# Recognizing a helical surface on a STAS-like domain

A surface that mixes charged and hydrocarbon side chains poses a double problem: a binder must cover the greasy parts while replacing the water it strips from the polar ones. Here that surface is helical and belongs to a STAS-like domain-containing protein from Gammaproteobacteria, and the binder is a nanobody. All structures and binding effects described are computed, and none is measured.

Target sequence: MMQTIYVKDFSQYPGPRYIKDGKASGEEFRDTILIPAIRKDPSLILNLDGTEGYGSSFLEETFGGAIRKGIEAEVILNIVNNLVSEDDPDIIYEIKNYVEKEIGIQMSKGQ

Starting nanobody: QVQLVESGGGLVQAGGSLRLSCAASGRTVSDYAMGWFRQAQGKEREFVATITQFVGLTYYTNSVKGRFTISRDDATNTVYLQMNSLKPEDTAIYYCAAAAKLILSSSPKASEFDYWGQGTQVTVSS

Structure prediction before any mutation:
């Protein structure tokens, strides 16, 4: 069953990278919301609309960080290729960049 | 929408080289995963090579690895396929293709690509 997760329901101000850096971090969202949701439904839809913007560190830790935490690259690619961001489509471009970079790094490690 | 026009095909002897060009217009090639597919007479269109949007990661079908090189020149908005050590089995119509999604696979399907050129014929004689 397809599930939609709204980042705005986690925070209106998703910004910092790590839990130690402040509230609404990419580490926190990744570990408490995103990864558990992927385990339930790897074809979930993430909706990015309705926040007061995004910190680049939040985005990189959420999506690049999910790959680093061992989520299959194919699952993350599917989520990223189906992201919803009508408010700011440019953040989808930014997220794709982070994911491509991290997958490239992982490939060089796991040759 | 992006429009794609291939050029550089022709007749070449086995062991020879050709460079195919894919000139893009309407959009920048760096917005897309770019790829080359080929179709031999009587066969399905098959994957040859892709290059990704951001880092420029490249993927090739096994039969062309070490012989073909895909590259992208953002300044001229053009994608290339350098084909070396050509064999008669490389004879085909070569198509340039573009996809908005991320594609990081050595076996992507043609259905994942949204925009296509008209193709350029490559014929390798023995």
């Amino acid at each position: 069953m397809m599930q939609t997760i709204y980042v705005k329901d986690f925070s209106q101000y998703p910004g910092p990278r790590y839990i130690k850096d402040g509230k609404a971090s990419g580490e926190e969202f990744r570990d408490t919301i995103l990864i558990p949701a992927i385990r339930k439904d790897p074809s979930l839809i993430l909706n990015l609309d309705g926040t007061e913007g995004y910190g680049s560190s939040f985005l990189e830790e959420t999506f690049g960080g999910a790959i680093r935490k061992g989520i299959e690259a194919e699952v993350i690619l599917n989520i990223v290729n189906n992201l919803v961001s009508e408010d700011d489509p440019d953040i989808i471009y930014e997220i794709k960049n982070y994911v491509e970079k991290e997958i490239g790094i992982q490939m060089s490690k796991g040759q | 929408q992006v429009q794609l026009v291939e050029s550089g095909g022709g007749l070449v002897q086995a062991g020879g080289s050709l460079r195919l060009s894919c000139a893009a217009s309407g959009r920048t090639v760096s917005d897309y995963a770019m790829g080359w597919f080929r179709q031999a007479q009587g066969k399905e269109r098959e994957f040859v090579a892709t290059i990704t949007q951001f880092v420029g990661l490249t993927y090739y079908t096994n039969s062309v690895k070490g012989r073909f090189t895909i590259s992208r020149d953002d300044a001229t908005n053009t994608v290339y396929l350098q084909m070396n050590s050509l064999k008669p089995e490389d004879t085909a119509i070569y198509y340039c293709a573009a996809a908005a999604k991320l594609i990081l696979s050595s076996s992507p399907k043609a259905s994942e690509f949204d925009y296509w050129g008209q193709g350029t014929q490559v014929t390798v004689s023995s």

Numbering runs sequentially along each chain, without an antibody scheme. Mutations are always in the binder, and each step is compared with the reference, the best design so far.

## Step 1: Positions 31 and 52

Aspartate 31 to phenylalanine and threonine 52 to histidine, placed in the reference, shift predicted binding very unfavorably. In CDR1, Asp31 only grazes target Tyr93, whereas Thr52 in CDR2 packs against target Glu100 and hydrogen-bonds to it. The variant has no reliable pose, and neither mutation can be blamed individually.

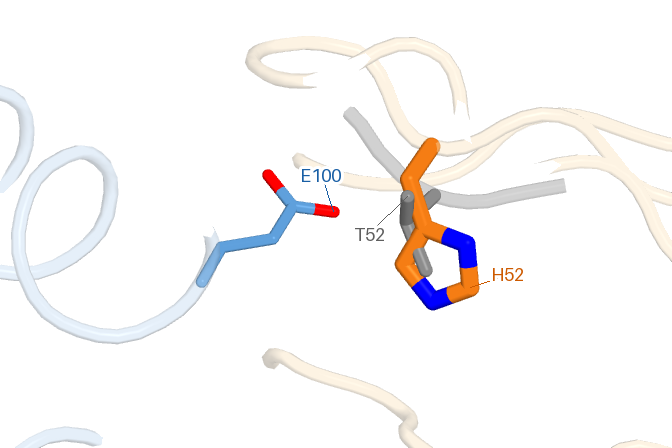
Threonine 52 to histidine beside target Glu100, with the old side chain gray, the new one orange and the target blue. In every panel, a dashed line is a polar contact in that particular model; the discussion ignores those that don't recur across predictions.

## Step 2: Positions 52 and 102

Threonine 52 to isoleucine with leucine 102 to phenylalanine is expected to weaken binding greatly. Leu102 in CDR3 rests against target Leu77, Lys96 and Val99, and its backbone hydrogen-bonds to target Asn81. A rigid ring may fit poorly there, and isoleucine lacks threonine's hydroxyl, but no dependable pose emerges to test either idea.

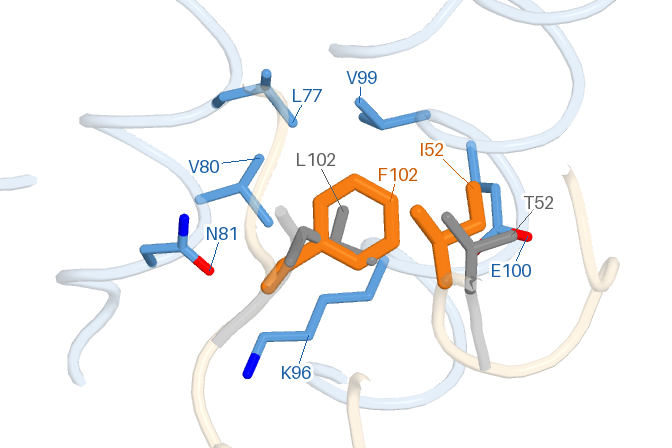
Both mutations, overlaid on the reference pose, near target Leu77, Lys96, Val99 and Glu100.

## Step 3: Positions 52 and 57

The variant carrying threonine 52 to valine and leucine 57 to aspartate has far lower predicted affinity than the reference. Leu57 in CDR2 lies against target Gly104, where a carboxylate could be costly to bury, and valine again removes the hydroxyl. The variant's placement is uncertain.

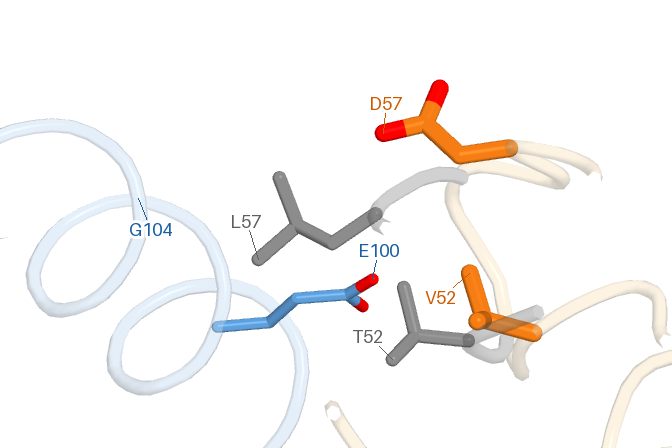
Threonine 52 to valine and leucine 57 to aspartate, with target Glu100 and Gly104.

## Step 4: Positions 53 and 102

Consider glutamine 53 to tryptophan with leucine 102 to phenylalanine. Together they hurt predicted binding severely. Gln53 in CDR2 scarcely reaches target Glu100, while Leu102 is well packed. The added bulk may crowd either location, although the model settles on no pose that would show it.

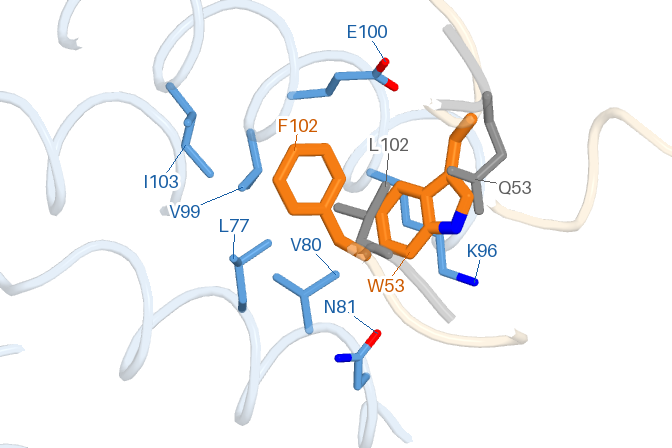
Glutamine 53 to tryptophan and leucine 102 to phenylalanine, near target Leu77, Val99, Glu100 and Ile103.

## Step 5: Position 52

Following threonine 52 to valine alone, the modelled complex is much less stable and lacks a trustworthy pose. Valine has nearly threonine's shape, with a methyl in place of the hydroxyl, so the likely cause is loss of the hydrogen bond to target Glu100. This mutation could by itself account for step 3.

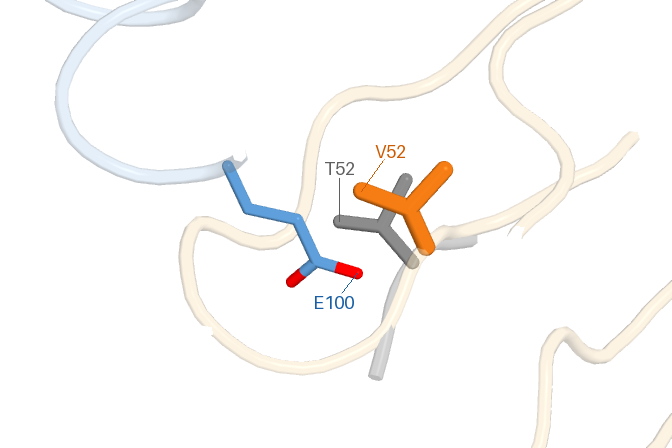
Threonine 52 to valine beside target Glu100.

## Step 6: Positions 52 and 102

Threonine 52 to tyrosine and leucine 102 to alanine move predicted binding sharply downward, leaving the pose unresolved. Tyrosine offers a hydroxyl, but probably too far from the backbone to reproduce the bond to target Glu100. Alanine has little with which to cover target Leu77 and Val99. Either could explain the loss.

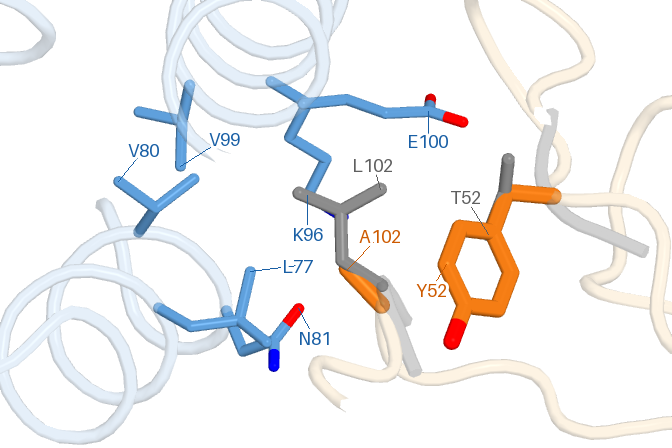
Threonine 52 to tyrosine and leucine 102 to alanine, near target Leu77, Lys96, Val99 and Glu100.

## Step 7: Position 52

Threonine 52 to serine is expected to improve binding greatly. Serine keeps both the packing and the hydrogen bond with target Glu100, so the contacts alone do not explain the gain. Shedding the methyl may let the hydroxyl approach more comfortably. This variant becomes the reference.

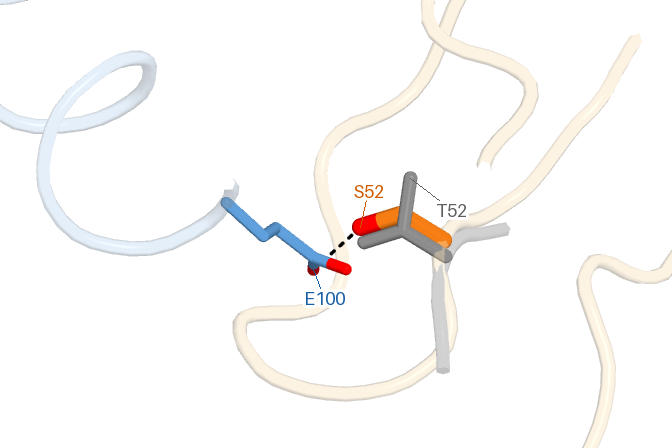
Threonine 52 to serine beside target Glu100.

## Step 8: Positions 53 and 55

With glutamine 53 to isoleucine and valine 55 to phenylalanine, predicted affinity rises above the reference. Ile53 makes a backbone hydrogen bond to target Glu100, which glutamine merely brushed. Phe55, also in CDR2, keeps valine's backbone bond to that glutamate and its packing on target Glu100 and Lys101, and additionally reaches target Asn97. Wider coverage and an extra bond plausibly help, though their shares are unknown. Both mutations are carried forward.

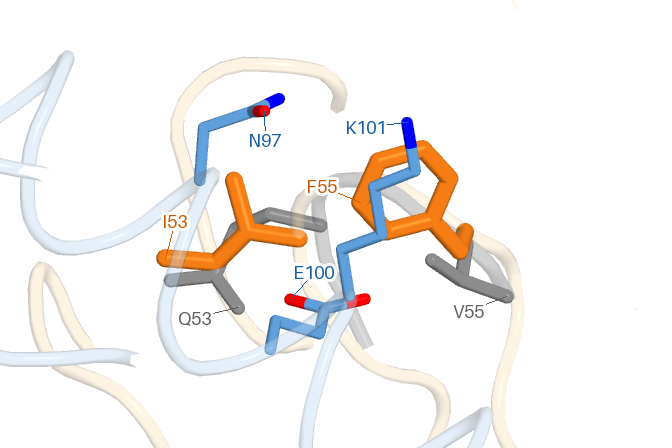
Glutamine 53 to isoleucine and valine 55 to phenylalanine, with target Asn97, Glu100 and Lys101.

## Step 9: Positions 104 and 109

Take leucine 104 to phenylalanine with lysine 109 to glycine, both in CDR3. The pair hurts predicted binding badly. Leu104 packs against target Leu77, Glu100 and Ile103, whereas the ring leaves these for target Met107. That lost packing is a plausible cause. Position 109 has no lasting target contact in either form, but glycine could also loosen the loop.

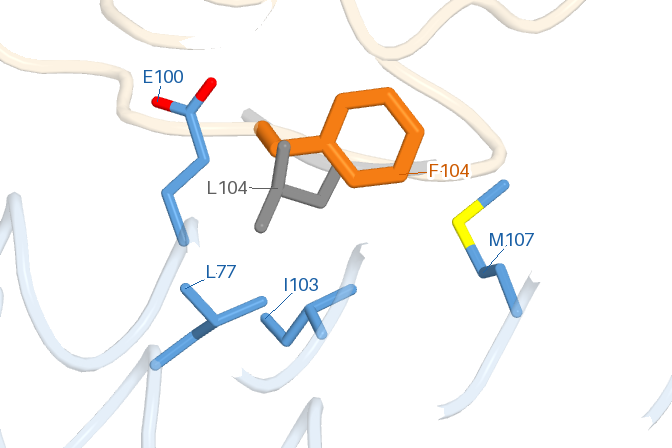
Leucine 104 to phenylalanine, with target Leu77, Glu100, Ile103 and Met107.

## Step 10: Positions 52 and 54

After serine 52 to glutamate and phenylalanine 54 to leucine, the computed complex is far less stable, with no credible pose. Phe54 in CDR2 spans target Tyr93, Lys96, Asn97 and Glu100, and its backbone bonds to the last. Leucine would cover less, while the binder's new carboxylate would probably repel target Glu100.

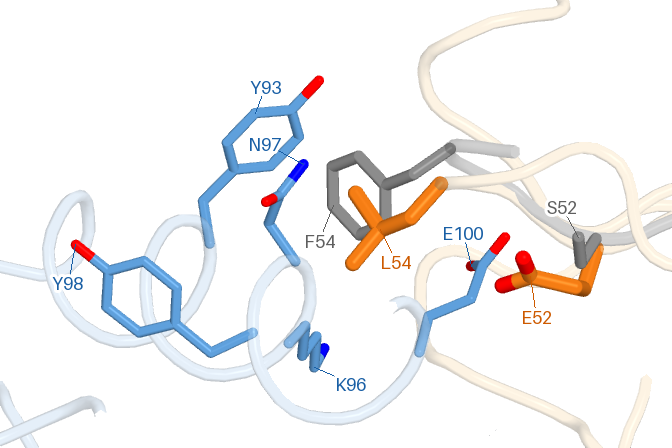
Both mutations, overlaid on the reference pose, near target Tyr93, Lys96, Asn97 and Glu100.

## Step 11: Positions 54 and 100

Phenylalanine 54 to histidine and alanine 100 to tyrosine, introduced into the reference, shift predicted binding very unfavorably. Histidine is smaller and more polar than the ring it replaces. The binder's Ala100 in CDR3 makes a backbone hydrogen bond to target Lys96, which added bulk might disturb. Without a firm pose, both explanations remain conjecture.

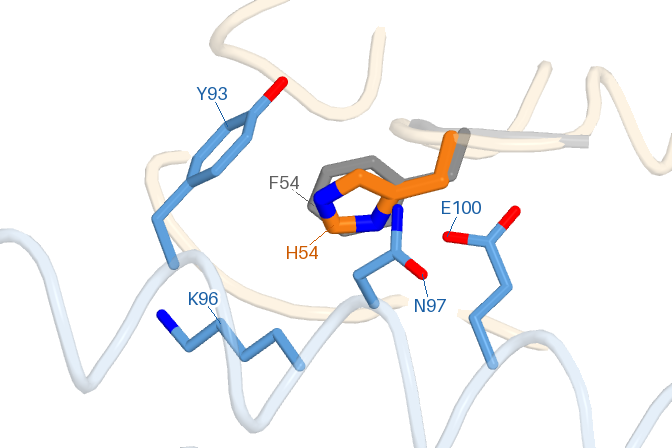
Phenylalanine 54 to histidine, with target Tyr93, Lys96, Asn97 and Glu100.

## Step 12: Position 55

Phenylalanine 55 to tyrosine is expected to leave binding about as it is. Tyrosine preserves the existing contacts and adds a hydrogen bond to target Asn97, while binder Leu102 gains packing on target Glu100. The new bond may only repay the cost of displacing water. The reference keeps Phe55.

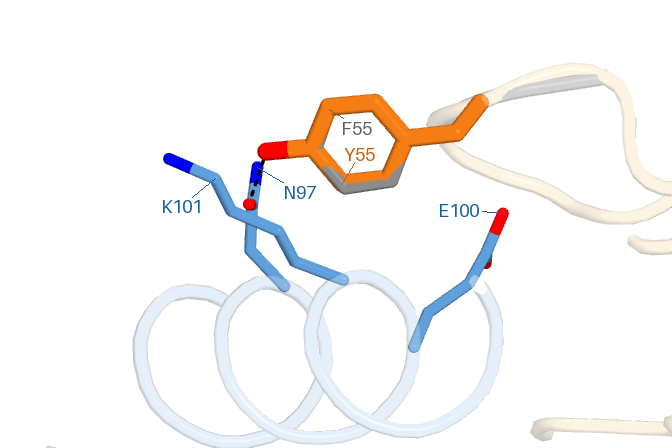
Phenylalanine 55 to tyrosine, with target Asn97, Glu100 and Lys101.

## Step 13: Positions 29 and 57

The variant with valine 29 to isoleucine and leucine 57 to isoleucine has higher predicted affinity than the reference. Position 57 trades target Gly104 for Met107, which binder Tyr59 ceases to touch. Position 29 has no steady target contact before or after, yet its CDR1 neighbors now engage target Tyr93, Ser30 by a backbone hydrogen bond and Asp31 by packing. The loop may have resettled, though neither mutation can be credited alone. Both enter the reference.

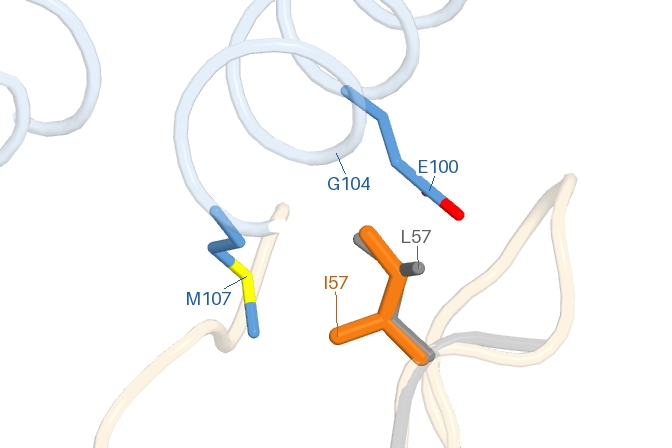
Leucine 57 to isoleucine, with target Glu100, Gly104 and Met107.

## Step 14: Positions 54 and 104

Now consider phenylalanine 54 to isoleucine with leucine 104 to valine. They weaken predicted binding greatly, and no clear pose remains. Both side chains stay hydrophobic but shrink and branch nearer the backbone, so they may fall short of target Tyr93 and Ile103, respectively.

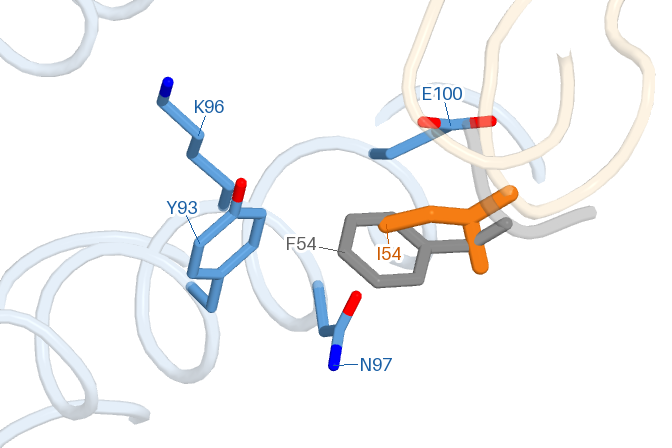
Phenylalanine 54 to isoleucine, with target Tyr93, Lys96, Asn97 and Glu100.

## Step 15: Position 30

Following serine 30 to tyrosine, the modelled complex is about equally stable. Packing against target Tyr93 replaces the backbone hydrogen bond to that residue, apparently an even exchange. The reference retains Ser30.

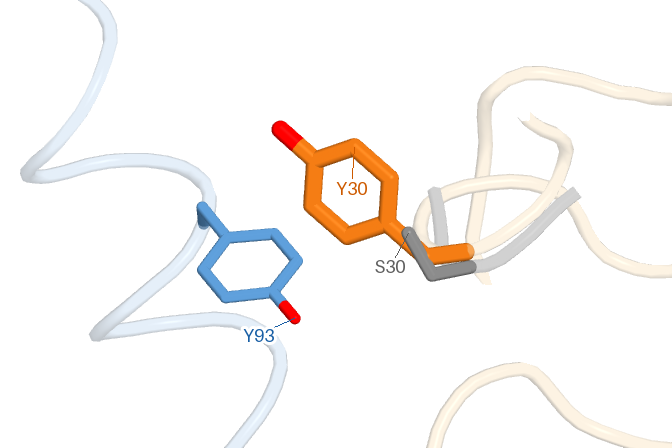
Serine 30 to tyrosine beside target Tyr93.

## Step 16: Positions 53 and 102

Isoleucine 53 to asparagine and leucine 102 to alanine shift predicted binding strongly for the worse, with no reliable pose. Asparagine could in principle keep the backbone bond to target Glu100, but alanine cannot match leucine's reach toward target Leu77, Lys96 and Val99. Lost packing is a reasonable, unproven explanation.

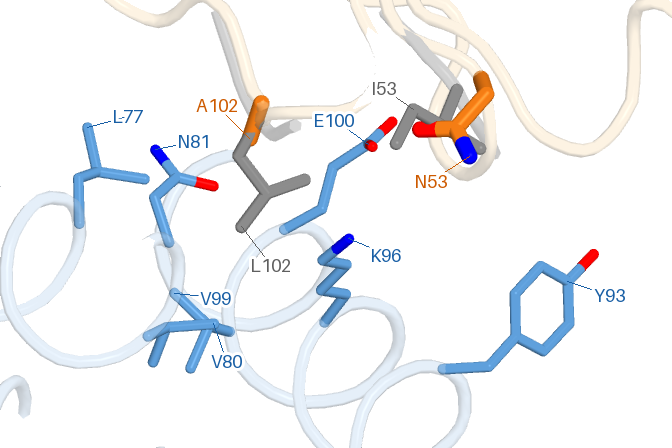
Both mutations, overlaid on the reference pose, near target Leu77, Lys96, Val99 and Glu100.

## What the target asks of a binder

The best design comes from step 13 and carries Ile29, Ser52, Ile53, Phe55 and Ile57. It has a confidently modelled interface and is predicted to bind far better than the starting nanobody.

Final nanobody: QVQLVESGGGLVQAGGSLRLSCAASGRTISDYAMGWFRQAQGKEREFVATISIFFGITYYTNSVKGRFTISRDDATNTVYLQMNSLKPEDTAIYYCAAAAKLILSSSPKASEFDYWGQGTQVTVSS

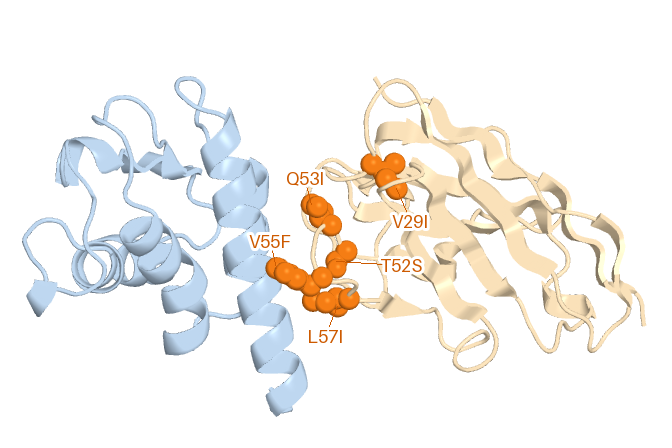
The final complex, with the target pale blue, the binder pale orange and the changed side chains as orange spheres.

The predictions favor a binder organized around target Glu100, with a small hydroxyl side chain at position 52, preferably serine, and backbone hydrogen bonds from positions 53 to 55. They favor phenylalanine at 54 and accept phenylalanine or tyrosine at 55, covering the helix from target Tyr93 to Lys101. Leucines at binder 102 and 104 suit the patch of target Leu77, Val99 and Ile103, while binder Ile57 meets target Met107 and CDR1 meets target Tyr93.

The clearest thing to avoid is losing the hydroxyl at 52. Bulk or negative charge there, and replacements at 54, 102 or 104, also accompany large predicted losses, although that evidence comes only from paired mutations.